# An antibody Fv against a helical face of an acyl-CoA synthetase

The starting design is an antibody Fv that sits across a mostly helical surface of an acyl-CoA synthetase (AMP-forming)/AMP-acid ligase II from Planctomycetota, possibly a single domain of it. Every structure and binding outcome here is computed, with no experimental measurement behind it.

Target: MDNKELLDALKKAQLVGSKDEISKEHDQLAHWVSQVAPLLLDSDEHYTTFMNAAGKAMARTSTDATIENINIMRSTVESAIVQLESDG

Starting Fv: VH: EVHLLESGGNLVQPGGSLRLSCAASGFTFNKYVMSWVRQAPGKGLEWVSGVSQKGGITDYADAVKGRFTITRDNSKNTLYLQMNSLRAEDTAIYYCAKRLVVSSSDDKYSWGQGTLVTVSS VL: DIQMTQSPSSLSASVGDRVTITCQASQDIYDNLAWYQQKPGKAPELRIYDATNLKTGVPSRFSGSGSGTDFTFTISSLQPEDIATYYCQQSDPLKLTFGPGTKVDIK

Folding the sequences together gives this model.
């Protein structure tokens, strides 16, 4: 599979991650994590950053902490997309 | 067509070592997560180890951690399992399996035919 | 770690019967579940992926349903060639977790 397929999958996952349901519904957040995690396996830094933030967001210790970590997850996906586009 | 062919299974004494290989063809090898899955005689399927598409991330079942090492050589389209400090409970058929992680398709999971490892005095 | 269970552990049914096998995950895995058929002496063969998608070439009497934690595999009209052990399987990025299997026999 070439970078185009990976890039397309990440962009689809980025759209899912932008929805309000991600911050409001545990099942939607968990689904998004399961969608994104495999797509980041090629990049240790992106994978580690995303999964650490995902664990914190799913713990839901406070509304502010949950939103902060979801935004880290969103930024990580964006960073992975940007890197793939520049590598091409 | 997708083809996975395991080799290297043999009879070995406890404490011994073996290296399994899985030759892949018919697909773009470096696009797939690769796994070893084993099945002891008369028992169910047990995941052993997995490795990411570029080989940078690995994981192991607790029962084999520290004794087994998964590697892949993408230039040779080959997956390996180095098995050290073998025990009787490692006796099993070892399967090579591939997984497509990016999209949903008929080719999401495929398995080889397996190679038999017997650990016995 | 995700635990997978299956019910029943074994069953016997007549040709033409509807057979139902269930699989439960210890936590929400959405649709990340596959069903395999394994005949004696052979490697497992994929039948269903992503909970509901029938692999091309698999007879239409096989189907899968469910999402979240509870999943069902159905053979609508059991045939003699369906004698096998059936496994559910989920995947976490690198790890595969299998159910314990369901042995299906003909009466």
């Amino acid at each position: 599979m070439d970078n185009k397929e990976l890039l397309d999958a990440l962009k689809k996952a980025q759209l899912v991650g932008s929805k309000d349901e991600i911050s409001k519904e545990h099942d939607q957040l968990a689904h998004w994590v399961s969608q994104v995690a495999p797509l980041l396996l090629d990049s240790d830094e992106h994978y580690t950053t995303f999964m650490n933030a995902a664990g914190k967001a799913m713990a839901r210790t406070s509304t502010d902490a949950t939103i902060e970590n979801i935004n880290i997850m969103r930024s990580t996906v964006e960073s992975a997309i940007v890197q793939l586009e520049s590598d091409g | 067509e997708v083809h996975l062919l395991e080799s290297g299974g043999n009879l070995v004494q406890p404490g011994g070592s073996l290296r399994l290989s899985c030759a892949a063809s018919g697909f773009t090898f470096n696009k797939y997560v690769m796994s070893w899955v084993r099945q002891a005689p008369g028992k169910g399927l047990e995941w052993v180890s997995g490795v990411s598409q570029k080989g940078g991330i690995t994981d192991y079942a607790d029962a084999v951690k520290g004794r087994f090492t998964i590697t892949r050589d993408n230039s040779k389209n080959t997956l390996y399992l180095q098995m050290n400090s073998l025990r009787a409970e490692d006796t099993a058929i070892y399967y090579c399996a591939k997984r497509l992680v990016v999209s949903s398709s008929d080719d999401k999971y495929s398995w080889g035919q397996g190679t038999l490892v017997t650990v016995s005095s | 770690d995700i635990q997978m269970t299956q019910s029943p552990s074994s069953l016997s049914a007549s040709v033409g019967d509807r057979v139902t096998i269930t699989c439960q995950a210890s936590q929400d895995i959405y649709d990340n579940l596959a069903w395999y058929q394994q005949k004696p002496g052979k490697a497992p063969e994929l039948r269903i992926y992503d909970a509901t998608n029938l692999k091309t070439g698999v007879p239409s009497r096989f189907s899968g349903s469910g999402s979240g934690t509870d999943f069902t595999f159905t053979i609508s009209s059991l045939q003699p060639e369906d004698i096998a052990t059936y496994y559910c399987q989920q995947s976490d990025p690198l790890k595969l977790t299998f159910g314990p299997g369901t042995k299906v026999d003909i009466k």

Numbering is sequential along each chain; Fv residues are marked HC (heavy) or LC (light), and the rest belong to the target.

Leu41 lies between HC Ser52, HC Ile57, LC Pro93 and LC Leu94. HC Ile57 also reaches Asp44 and Tyr47, while HC Gln53 and HC Lys54 rest on Asp42, in a loop. HC Val101 covers Pro38, HC Val102 meets Met1, Glu5 and Leu6, and HC Lys31 touches Met1. LC Tyr30 lies against His31.

Each design is compared with the reference, the best so far, and its swaps carry forward only if it becomes the new reference.

## The target's N-terminus and His31

HC p.Val102Phe + LC p.Tyr30Phe scores about level with the starting design, which stays the reference. HC Phe102 keeps Glu5 and trades Met1 and Leu6 for Leu39, and HC Lys31 also leaves Met1. LC Phe30 still lies on His31, so the hydroxyl seems dispensable.

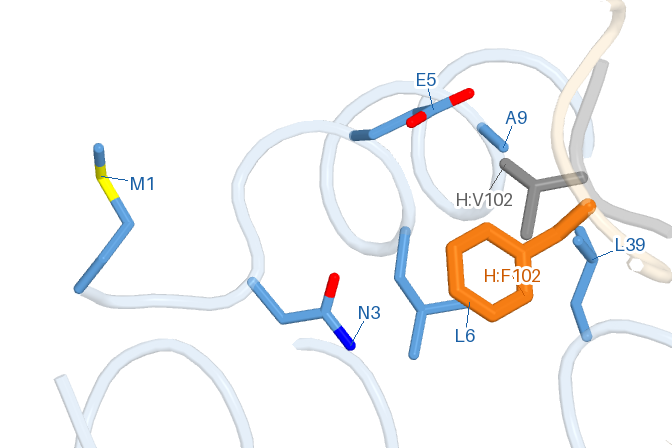
HC p.Val102Phe near Met1, Glu5, Leu6 and Leu39, with the old side chain gray, the new one orange and target residues blue. These views use one predicted model apiece and draw its polar contacts as dashes; some don't hold up in repeat predictions, and the text doesn't count them.

HC p.Lys31Phe is predicted to weaken binding. The lysine rests on Met1, whereas the phenylalanine variant has no reliable pose. A flexible, charged side chain may suit this end of the target better than a rigid ring.

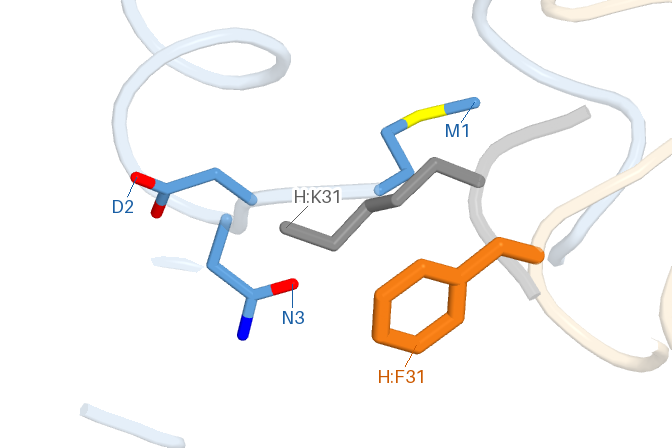
HC p.Lys31Phe beside Met1, Asp2 and Asn3.

## Around Leu41 and Asp42

HC p.Ser52His + LC p.Pro93Arg scores below the reference and cannot be placed with confidence. Both original residues are compact and touch Leu41, the proline also meeting Ala37. Larger polar groups plausibly crowd this nonpolar patch, though either swap could be responsible.

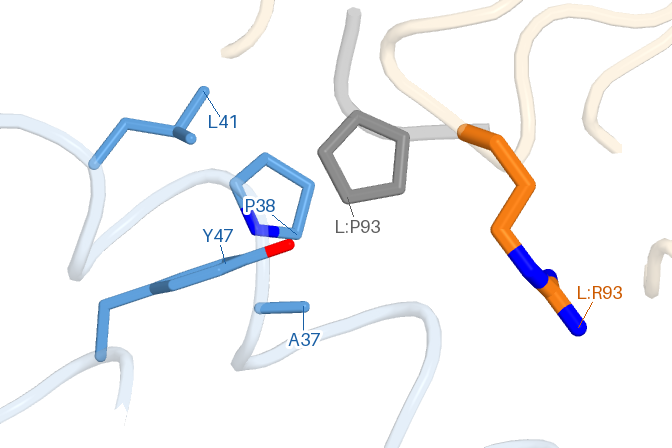
LC p.Pro93Arg, laid onto the earlier pose, with Ala37, Pro38, Leu41 and Tyr47.

HC p.Ile57Leu + LC p.Leu94Val is computed to be strongly unfavorable, again without a dependable pose. Both side chains stay aliphatic, but one moves its branch and the other shortens. Since both originals press on Leu41, I suspect shape matters here beyond hydrophobicity.

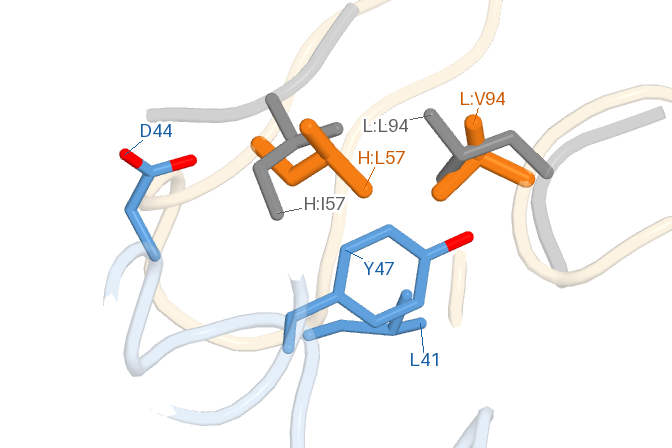
HC p.Ile57Leu + LC p.Leu94Val around Leu41, Asp44 and Tyr47.

HC p.Lys54Phe + HC p.Val101Phe falls far below the reference and leaves the docking uncertain. One swap removes a positive charge beside Asp42; the other puts a ring where valine fits against Pro38. Either could be costly.

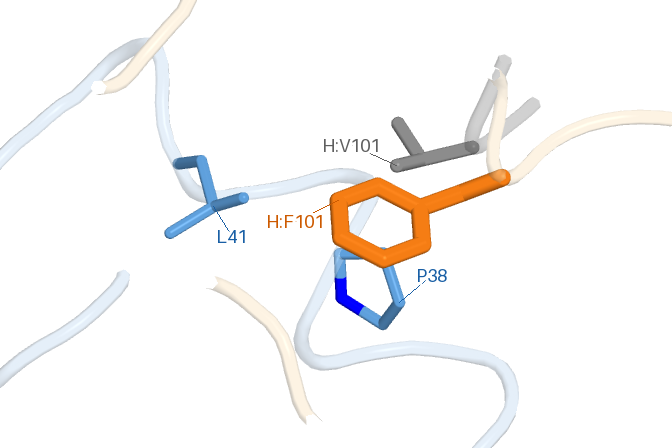
HC p.Val101Phe, laid onto the earlier pose, next to Pro38 and Leu41.

HC p.Lys54Arg + HC p.Ser103Gly is predicted to strengthen binding and becomes the reference. Where lysine simply rests on Asp42, arginine adds a salt bridge and a hydrogen bond to its backbone. HC Gly103 grazes Glu5, which the serine does not steadily reach, and HC Val102 loses Met1. The charge pairing looks attractive, but glycine may also let CDR-H3 settle differently, so the credit is unassigned.

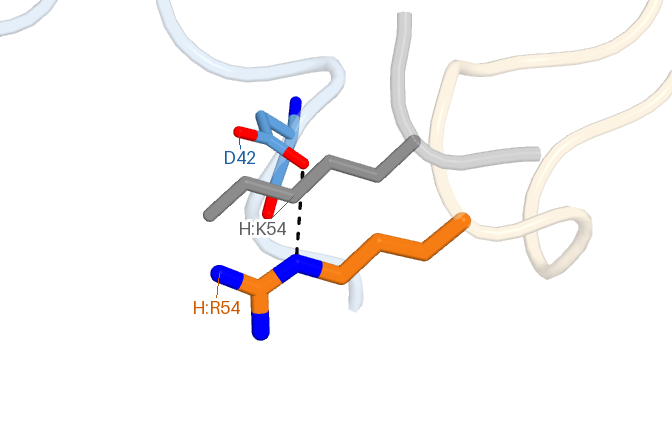
HC p.Lys54Arg facing Asp42.

## The LC loops and their HC neighbors

LC p.Tyr30Thr scores above the reference and replaces it. In the outgoing reference, tyrosine both lies against His31 and hydrogen-bonds to it; threonine keeps only the packing. The contacts do not explain the gain, but a ring is apparently unnecessary.

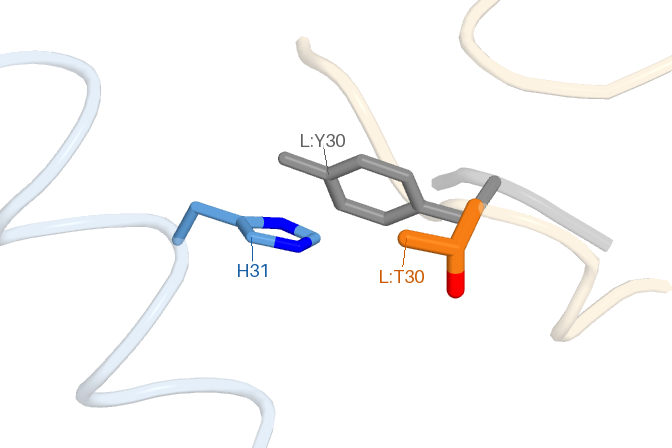
LC p.Tyr30Thr against His31.

HC p.Arg54Lys + LC p.Pro93Val is computed to be unfavorable. Lysine keeps the backbone hydrogen bond to Asp42 but loses the salt bridge and packing. LC Pro93, which by now spans Ala37, Pro38, Leu41 and Tyr47, gives way to a valine reaching only the last two, and HC Lys31 leaves Met1. This design alone cannot separate those losses.

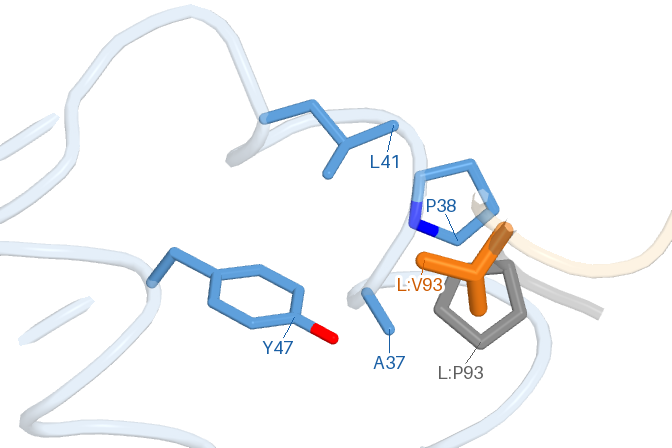
LC p.Pro93Val among Ala37, Pro38, Leu41 and Tyr47.

With HC p.Ile57Phe + LC p.Asp92Asn, predicted binding weakens sharply and no trustworthy pose emerges. LC Asp92 only brushes Ser34, whereas HC Ile57 is seated against Leu41, Asp44 and Tyr47. That makes the bulky ring the likelier problem, though it is not isolated.

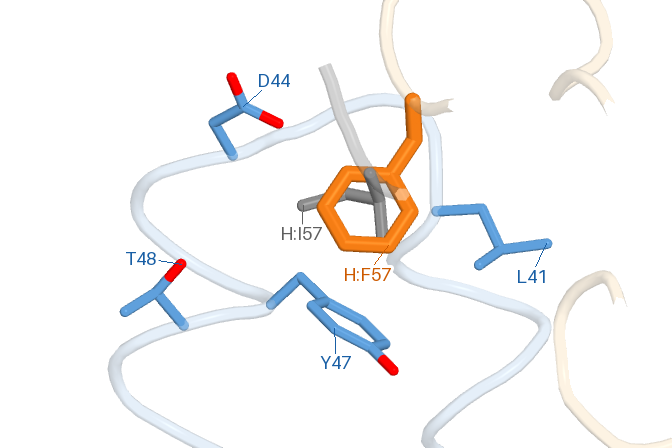
HC p.Ile57Phe beside Leu41, Asp44, Tyr47 and Thr48.

LC p.Leu94Ile scores far below the reference. Both isomers touch Leu41, so the contacts offer no explanation. Branching next to the backbone, which isoleucine shares with the earlier valine, may fit this position poorly.

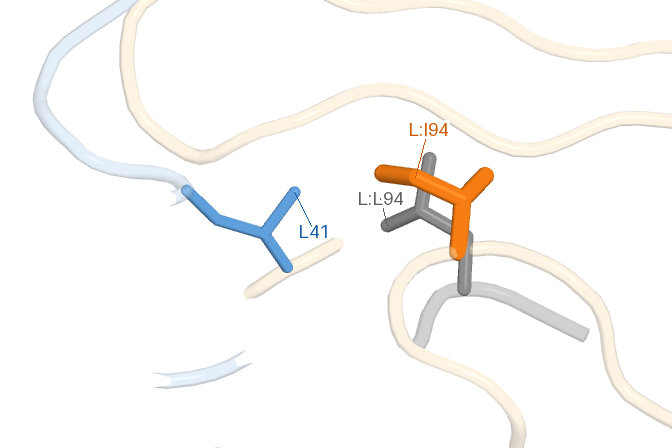
LC p.Leu94Ile against Leu41.

HC p.Val102Leu + LC p.Thr30Asp leaves predicted binding essentially unchanged, and the reference stands. Leucine adds Met1, Ala9 and Leu39 to valine's Glu5 and Leu6, and aspartate gains a hydrogen bond to His31. LC Asp28 also settles on His31, while LC Gln27 and LC Asp92 hydrogen-bond to Ser34. These extra contacts bring no net benefit, perhaps because desolvating polar groups offsets them.

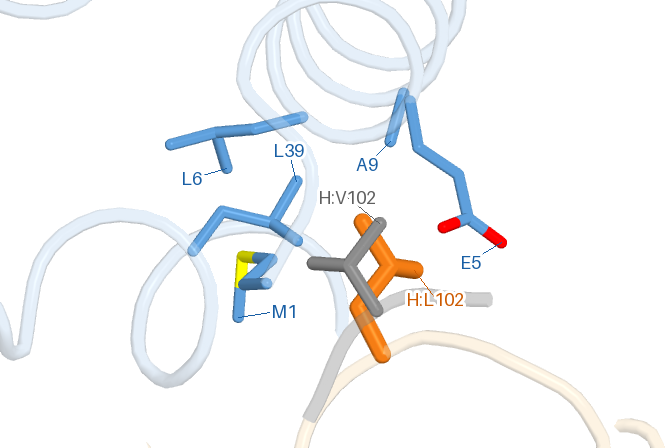
HC p.Val102Leu with Met1, Glu5, Leu6, Ala9 and Leu39.

## CDR-H2 against Leu41 and Asp44

HC p.Ile57Asn is predicted to weaken binding severely. Asparagine hydrogen-bonds to Asp44 and the Leu41 backbone, but gives up isoleucine's packing on Leu41 and Tyr47, and the pose shifts. HC Asn30 picks up Met1 and HC Ser52 picks up Asp42, while HC Gln53 leaves Asp42, HC Arg54 loses its backbone bond there and HC Val102 leaves Glu5. The new polar contacts apparently cannot replace a well-fitted nonpolar side chain.

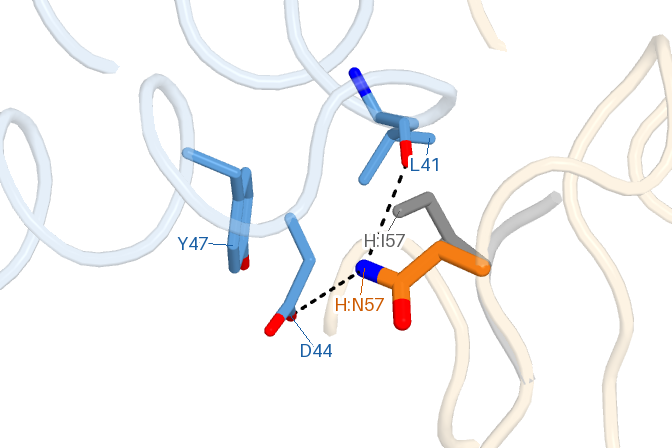
HC p.Ile57Asn with Leu41, Asp44 and Tyr47, the old binder laid onto the new pose.

HC p.Ser52Thr is also computed to be strongly unfavorable, with no convincing pose. Serine sits against Leu41, and threonine adds just a methyl group. Together with the histidine design, this suggests very little spare room.

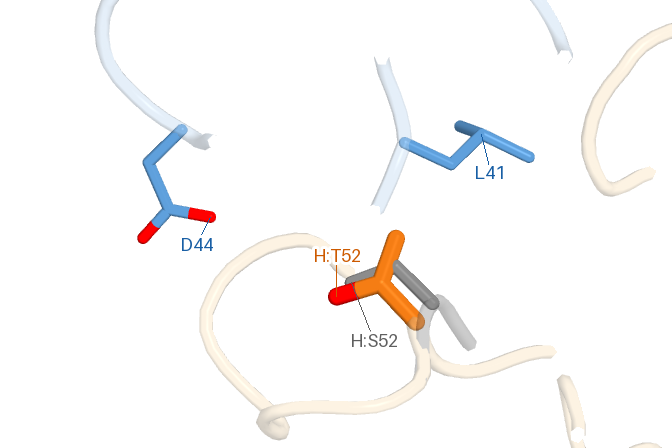
HC p.Ser52Thr near Leu41 and Asp44.

## From Ser34 to Asp42

HC p.Val101Ile + LC p.Asp92Asn scores above the reference and takes its place. Isoleucine keeps Pro38 and extends to Leu39, a modest enlargement over a nonpolar surface. Asparagine turns a glancing contact with Ser34 into packing and a hydrogen bond. Either or both may help, and the asparagine's presence here points further to HC Phe57 as the trouble in their earlier pairing.

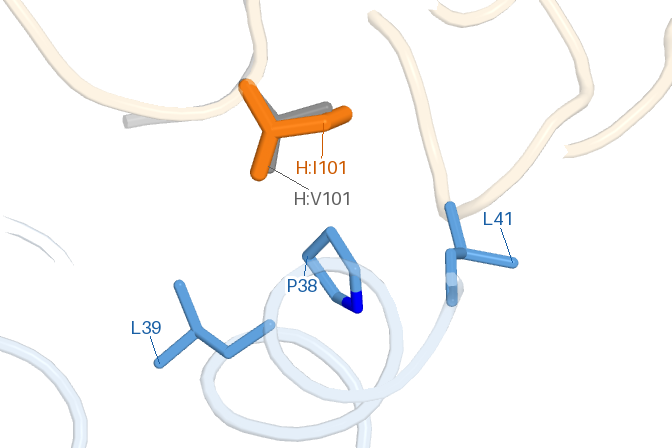
HC p.Val101Ile with Pro38, Leu39 and Leu41.

HC p.Arg54Lys on its own makes no appreciable computed difference, so arginine stays. Lysine loses the packing on Asp42 but retains the salt bridge and backbone hydrogen bond. Either cation seems to serve in this background. That hints that LC Val93 caused the earlier drop, and that HC Gly103 may have contributed to the earlier gain.

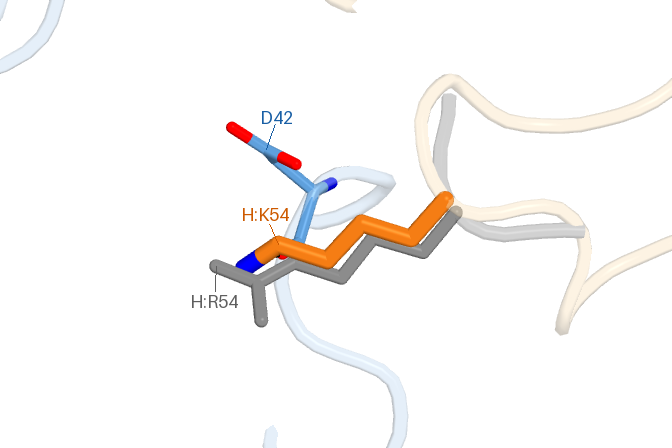
HC p.Arg54Lys facing Asp42.

HC p.Ile101Glu + HC p.Val102Pro lands far below the reference, with no reliably modelled pose. Glutamate brings a charge to the position that covers Pro38 and Leu39, while proline constrains the backbone where valine meets Glu5 and Leu6. Either could disrupt CDR-H3.

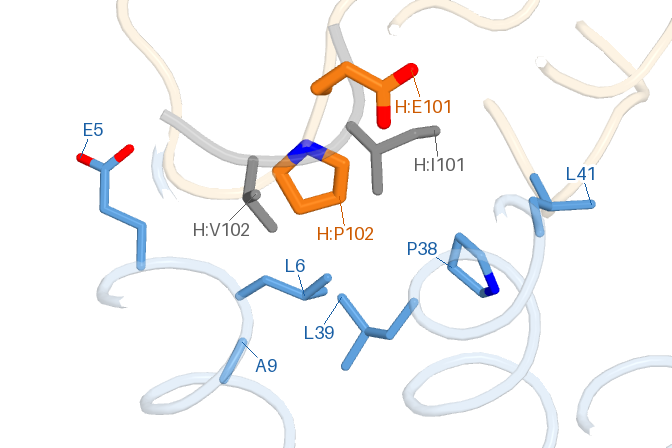
HC p.Ile101Glu + HC p.Val102Pro, laid onto the earlier pose, with Glu5, Leu6, Pro38 and Leu39.

## The assembled interface

The best design carries HC p.Lys54Arg + HC p.Val101Ile + HC p.Ser103Gly + LC p.Tyr30Thr + LC p.Asp92Asn. It scores far above the start, and its interface is predicted with confidence.

Final Fv: VH: EVHLLESGGNLVQPGGSLRLSCAASGFTFNKYVMSWVRQAPGKGLEWVSGVSQRGGITDYADAVKGRFTITRDNSKNTLYLQMNSLRAEDTAIYYCAKRLIVGSSDDKYSWGQGTLVTVSS VL: DIQMTQSPSSLSASVGDRVTITCQASQDITDNLAWYQQKPGKAPELRIYDATNLKTGVPSRFSGSGSGTDFTFTISSLQPEDIATYYCQQSNPLKLTFGPGTKVDIK

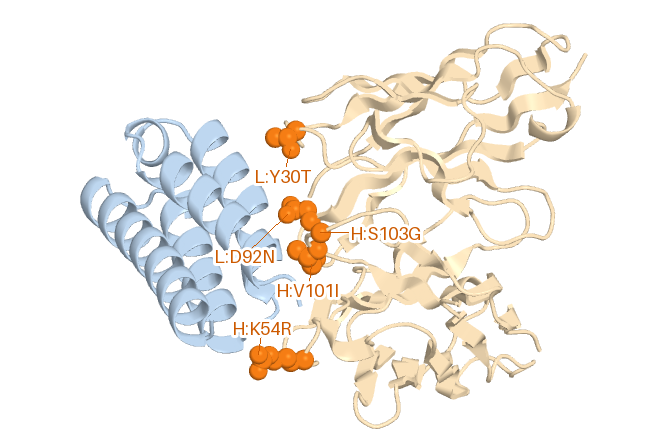
The final complex, with the target pale blue, the Fv pale orange and side chains that differ from the start as orange spheres.

The predictions favor a close fit around the target's Leu41 and neighboring Ala37, Pro38 and Tyr47: small serine at HC 52, isoleucine at HC 57, proline at LC 93 and leucine at LC 94. Every design that alters this group scores lower, even with conservative swaps.

Around that core, they favor arginine or lysine at HC 54 for Asp42, and a medium aliphatic side chain at HC 101 over Pro38 and Leu39. Threonine beats tyrosine at LC 30 against His31. Asparagine at LC 92, facing Ser34, and glycine at HC 103 are worth keeping, though each is supported only as part of a pair. HC 102 appears to accept several hydrophobic side chains near Glu5 and Leu6.

The models argue against added bulk or altered branching around Leu41, trading its nonpolar packing for hydrogen bonds, and phenylalanine at HC 31. Less certainly, they discourage a ring or charge at HC 101 and proline at HC 102.